# Mutating a minibinder against an endoglucanase CBM3 domain

The target is the CBM3 domain of endoglucanase from Bacillus subtilis.

Target sequence: QENGISVQYRAGDGSMNSNQIRPQLQIKNNGNTTVDLKDVTARYWYKAKNKGQNFDCDYAQIGCGNVTHKFVTLHKPKQGADTYLELGFKNGTLAPGASTGNIQLRLHNDDWSNYAQSGDYSFFKSNTFKTTKKITLYDQGKLIWGTEPN

Starting binder sequence: MSEIIRRLLRFLRRNPNIGRADDPEAVDEFWDLVSELQREYGPSEEFQEYPRKRSRQQLARFLLRALRRQ

This is the structural model for those sequences.
Amino acid sequence: QENGISVQYRAGDGSMNSNQIRPQLQIKNNGNTTVDLKDVTARYWYKAKNKGQNFDCDYAQIGCGNVTHKFVTLHKPKQGADTYLELGFKNGTLAPGASTGNIQLRLHNDDWSNYAQSGDYSFFKSNTFKTTKKITLYDQGKLIWGTEPN
Amino acid sequence: MSEIIRRLLRFLRRNPNIGRADDPEAVDEFWDLVSELQREYGPSEEFQEYPRKRSRQQLARFLLRALRRQ
């Protein structure tokens, strides 16, 4: 395992088709040094199909006001993704062994049309948090966890 | 009354403070129920004016009022 942070994920909504995507995340510091969350970003890779995207934080143990977001449309679609949601944080630290706790998010299209979640690069159906390399983490923009889609 | 409406009303009655709840499990269950309502049955006639963007508190109050008339 890498010397640093990892992400655990579960699908809040595991449906193949839904008018909302509800990713739930926990970021854990597996290393032996304190991590500054303001330097960390996470990318959730999915298909937005050229629709405007909307974000809500439904719950965050670190406070929803601490969570930042932006949507980035890819120049060229990748396997399972034409867009990523980039999460960031305004403040806070993770001591060695510490976790952000639950971060529960909700995305929807401007027009509330359905997403086809099956096949989204970052998505998998799971009732429990599981470590995944399909949600990527960055330290000051440098990839430090996971594998970006091709 | 459909099963999802019954389940949502029961949940709202058992969780009167869901609009302000700081409980990740309760928040998750609330959105599960709302999503199921929207996905399986669409908005009922009472939900035709259903706001697309509401806080959890506003939505919970709206649903309680609307569903009590079922």

All structures and binding effects described here come from computation, and none has been measured.

## Step 1: W31Q

What happens when Trp31, in the binder's helix 2, becomes glutamine?

The mutation is expected to reduce affinity. Trp31 lies against the target's Arg22, Asp58 and Arg106 and hydrogen-bonds to that aspartate. With glutamine, the binder cannot be placed reliably, which suggests that a small polar amide is a poor substitute for a broad ring. The starting sequence remains the working design.

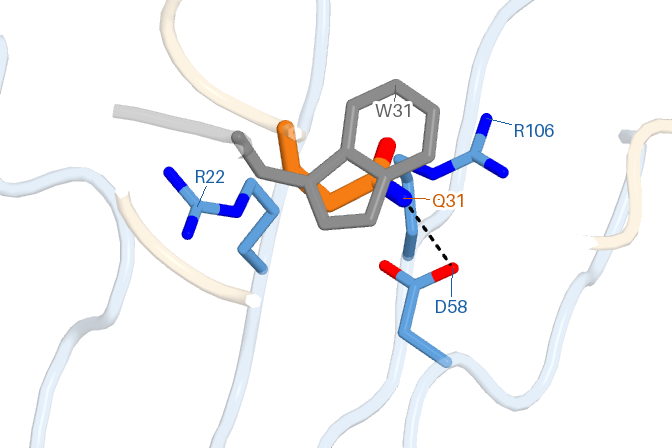
W31Q is shown with the old side chain in gray, the new one in orange, and target residues Arg22, Asp58 and Arg106 in blue. Each close-up shows one of several predicted models, with close polar atoms joined by dashes; the text counts only contacts that most of the models share.

## Step 2: D32T and Q48K

How does the binder respond to D32T in helix 2 with Q48K in helix 3?

It is predicted to bind better, and both mutations are kept. Asp32's salt bridge to target Arg22 becomes a hydrogen bond from Thr32, while position 48 has no lasting contact either way. Binder Pro24 also gains packing against target Asn102, and binder Glu25 pairs with target Arg10. These additions may outweigh the lost salt bridge, but neither mutation can be credited alone.

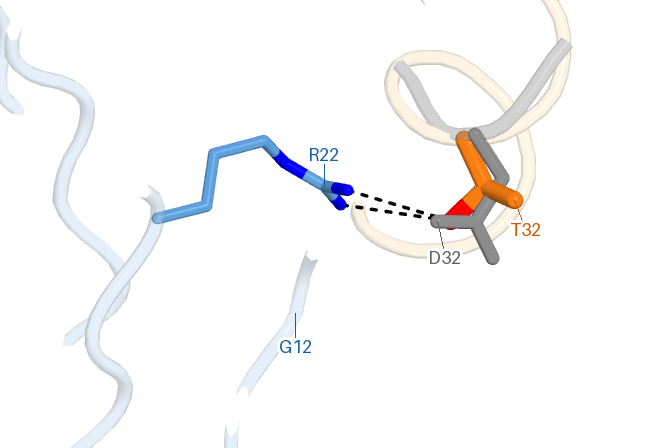
D32T is shown with target Gly12 and Arg22.

## Step 3: P24S and R39L

What do P24S and R39L, both in helix 2, do together?

The result is a predicted loss, so neither is kept. Ser24 preserves proline's contacts with target Tyr59, Asn102 and Gln104 and adds a hydrogen bond to that asparagine. However, neutral Leu39 gives up arginine's salt bridge to target Asp13, and binder Trp31 no longer rests on target Arg22. Those losses, or the loss of proline's rigidity, could be responsible.

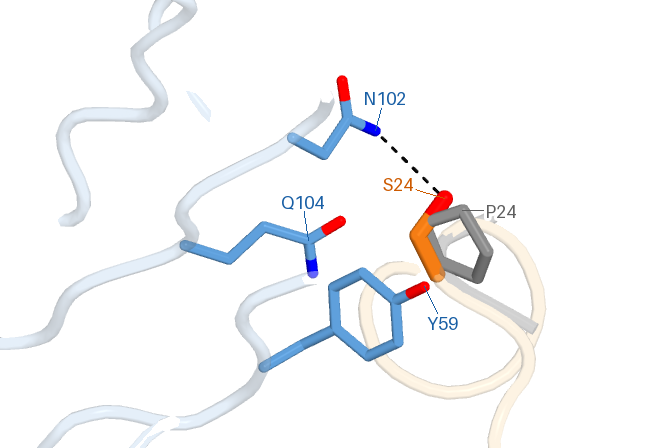
P24S is shown with target Tyr59, Asn102 and Gln104.

## Step 4: W31F and L37F

What if helix 2 carries phenylalanine at both positions 31 and 37?

The pair is expected to enhance affinity and joins the working design. Phe31 keeps tryptophan's packing against target Asp58 and Arg106, though not Arg22. Position 37 stays out of steady contact. Elsewhere, binder Asp22 gains a hydrogen bond to target Tyr59, and binder Gln38 settles against target Trp112. A smaller ring may let the helix seat better, although L37F could also contribute.

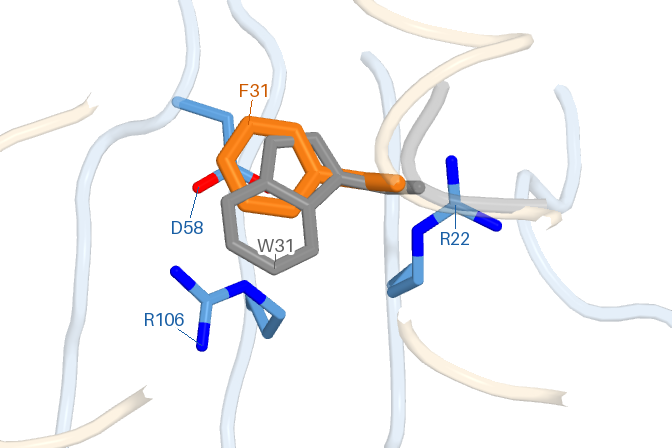
W31F is shown with target Arg22, Asp58 and Arg106.

## Step 5: S35D and Q38F

Do S35D and Q38F, further along helix 2, alter the prediction?

Predicted binding is essentially unchanged, and the working design stays as it is. Asp35 retains serine's hydrogen bond to target Gln20 and forms a salt bridge with target Arg22, but sits near the like charge of target Asp13. Phe38 loses glutamine's contact with target Trp112, and binder Thr32 lets go of target Arg22. With new hydrogen bonds from binder Arg39 and Tyr50, the gains and losses seem to cancel.

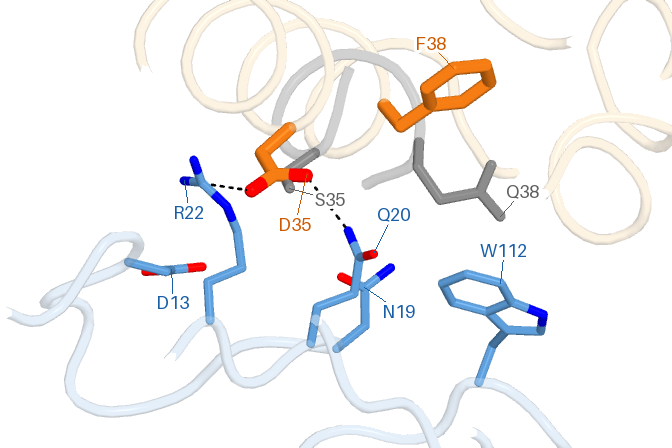
S35D and Q38F are shown with target Asp13, Asn19, Gln20, Arg22 and Trp112.

## Step 6: R14E, Y41L, E46R and Y50M

What follows from combining R14E in helix 1, Y41L in helix 2, E46R in a loop and Y50M in helix 3?

The variant scores slightly above the working design, and all four mutations are carried forward. None of these positions touches the target consistently, before or after, so the contacts do not explain the small predicted gain.

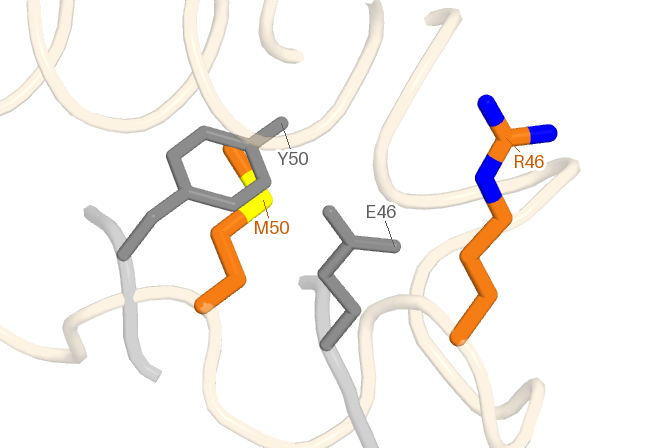
Y50M and E46R are shown, with no target residue near enough to draw.

## Step 7: V27M and T32W

How does helix 2 fare with the larger side chains of V27M and T32W?

The predicted effect is strongly negative, and both are dropped. Val27 had nestled against target Asp58 and Tyr59, and Thr32 had hydrogen-bonded to target Arg22. The variant has no dependable bound arrangement. Crowding is a plausible cause, from either mutation or both.

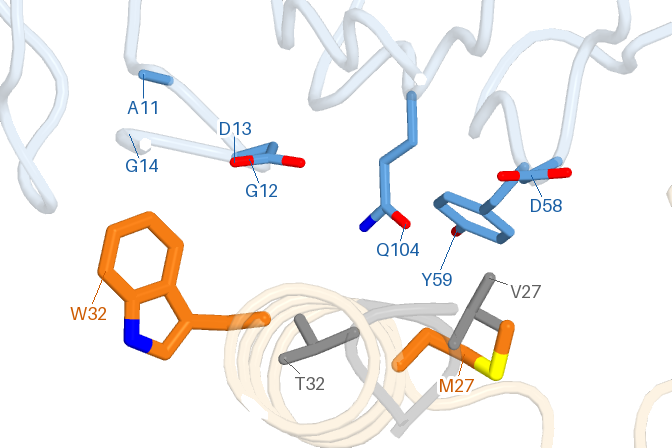
T32W and V27M are shown with target Ala11, Gly12, Asp13, Gly14, Asp58, Tyr59 and Gln104.

## Step 8: T32Q, S35A, R52F and R54Y

What comes of T32Q and S35A in helix 2, R52F in helix 3 and R54Y in the following loop?

This variant is predicted to bind worse and is set aside. Gln32 still hydrogen-bonds to target Arg22, and Phe52 adds packing against target Arg106 and Trp112. But Ala35 lacks the hydroxyl that bonded to target Gln20, and Tyr54 loses arginine's light contact with target Asp56 and Arg106. Backbone hydrogen bonds also disappear between binder Asp28 and target Arg22, and between binder Arg56 and target Asp58. The added packing apparently cannot repay the polar losses.

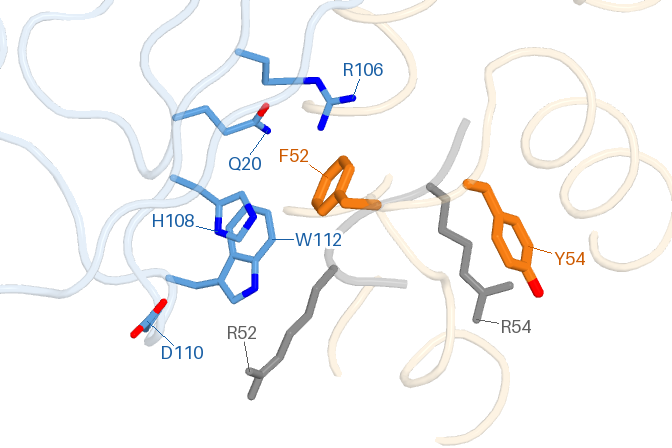
R52F and R54Y are shown with target Gln20, Arg106, His108, Asp110 and Trp112.

## Step 9: R52L and R56K

What is the effect of replacing two arginines, through R52L in helix 3 and R56K in helix 4?

The pair scores below the working design and is not kept. Position 52 has no stable contact in either form. Arg56 donates a hydrogen bond to the backbone of target Asp58, which Lys56 only grazes. Binder Asp22 also loses its bond to target Tyr59, though binder Ser35 gains one to target Asp13. Arginine's longer reach may matter at position 56.

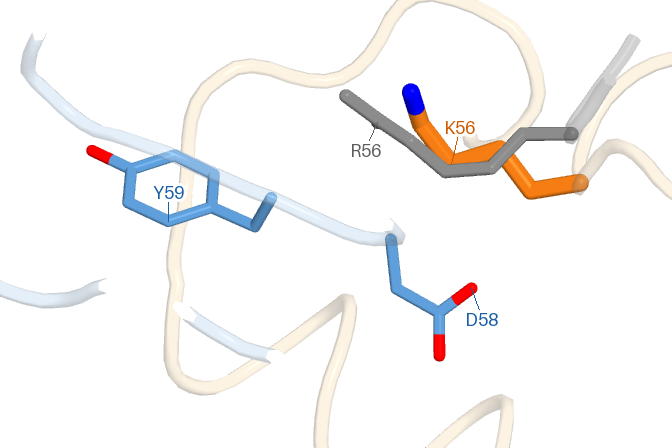
R56K is shown with target Asp58 and Tyr59.

## Step 10: E25Q, F31N, Q38L and R39A

What happens when helix 2 takes E25Q, F31N, Q38L and R39A at once?

A large predicted loss follows, leaving the working design unchanged. Gln25 gives up the salt bridge to target Arg10. Asn31 hydrogen-bonds to target Asp58 and Arg106 but offers less surface than the ring did. Leu38 still meets target Trp112, and position 39 had only faint contacts to lose. Binder Pro24 and Val27 also lose some packing. The missing ring and charge pair are likely causes, though this step cannot separate them.

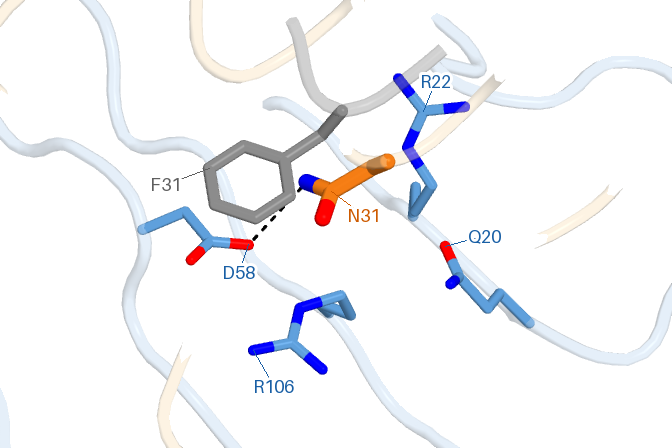
F31N is shown with target Gln20, Arg22, Asp58 and Arg106.

## Step 11: L64R

Does swapping Leu64 in helix 4 for arginine make a difference?

It brings a predicted gain, and Arg64 enters the working design. Neither side chain engages the target steadily, so direct contacts offer no explanation. An effect on the binder's fold or overall charge is possible.

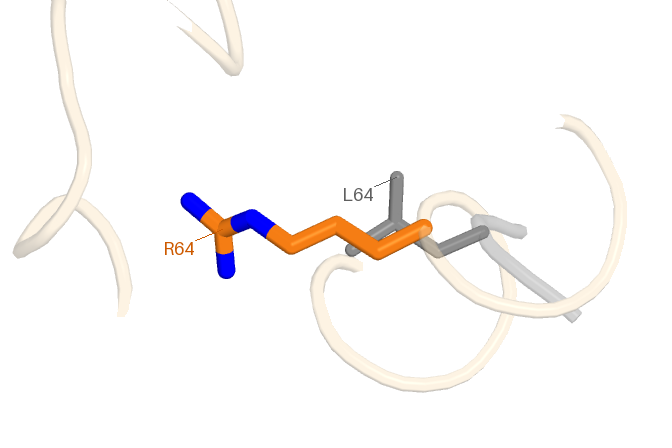
L64R is shown, with no target residue within drawing range.

## Step 12: N17D, P51M, L59R and R65E

How do N17D in a loop, P51M in helix 3, and L59R and R65E in helix 4 act together?

The predicted effect is probably negative, and none is retained. Met51 leans on target Trp112 as proline did, Arg59 gains a salt bridge to target Asp56, and positions 17 and 65 have no steady contacts. Helix 2 gains hydrogen bonds, but binder Arg54 loses its own salt bridge to target Asp56 and its hydrogen bonds with target Phe55 and Arg106. The new arginine may displace a better-connected one.

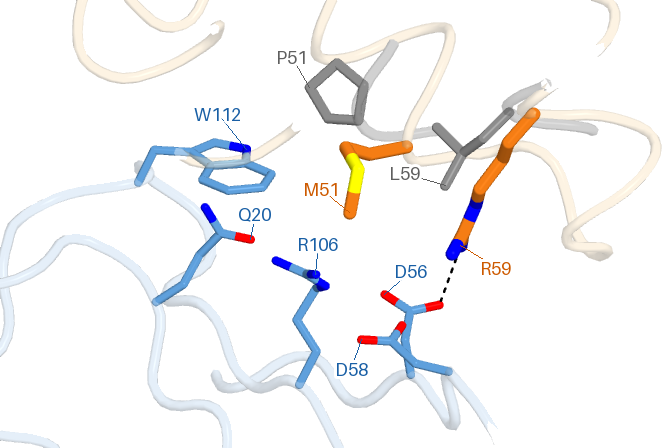
P51M and L59R are shown with target Gln20, Asp56, Asp58, Arg106 and Trp112, with the old binder overlaid on the new pose.

## Step 13: D28S

What if Asp28 in helix 2 becomes serine?

The predicted effect is about neutral, so Asp28 stays. Serine loses the salt bridge to target Arg22 but keeps the backbone hydrogen bond to it and the bond to target Gln24, adding a backbone bond to target Gln104. Contacts also reshuffle around binder positions 51 to 54. The negative charge appears dispensable here, perhaps because other contacts compensate.

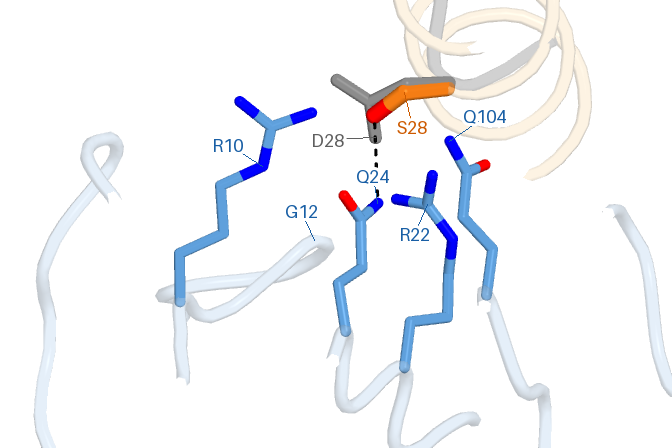
D28S is shown with target Arg10, Gly12, Arg22, Gln24 and Gln104.

## Step 14: F31N

What does F31N in helix 2 do on its own?

It is expected to reduce affinity greatly, and Phe31 is retained. Without the ring against target Asp58 and Arg106, no trustworthy bound position emerges. This echoes W31Q and suggests that F31N contributed to the loss in step 10.

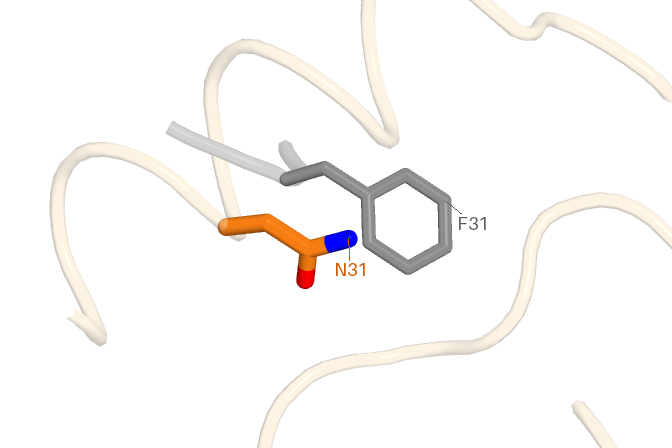
F31N is shown with the old binder overlaid on the new pose and no target residue close enough to draw.

## The final design: R14E, W31F, D32T, L37F, Y41L, E46R, Q48K, Y50M and L64R

The best design overall comes from step 11. It scores far above the start, and its interface is predicted with moderate confidence.

Final sequence: MSEIIRRLLRFLRENPNIGRADDPEAVDEFFTLVSEFQRELGPSERFKEMPRKRSRQQLARFLRRALRRQ

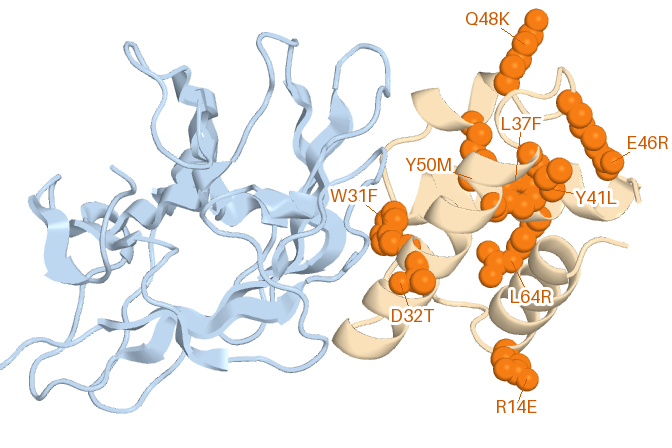
The final complex is shown with the target in pale blue, the binder in pale orange, and side chains that differ from the start as orange spheres.

## What this target wants from a binder

The predictions most clearly favor an aromatic ring at binder position 31, against target Asp58 and Arg106. Phenylalanine and tryptophan both serve, whereas every variant with an amide there is predicted to bind worse.

Other preferences rest mostly on combined mutations and are less certain. Along helix 2, the predictions favor compact Pro24 and Val27 against target Tyr59, acidic Glu25 facing target Arg10, and small hydrogen-bonding residues at 28, 32 and 35 for target Gln24, Arg22 and Gln20. Either aspartate or serine suits position 28. Around this core, binder Asp22 bonds to target Tyr59, binder Gln38 and Pro51 cover target Trp112, and binder Arg54 and Arg56 hold the target strand from Phe55 to Asp58. Away from the interface, arginine is favored over leucine at 64.

The predictions argue against enlarging positions 27 and 32 together, disturbing the arginines at 54 and 56, and trading established polar contacts for extra hydrophobic packing.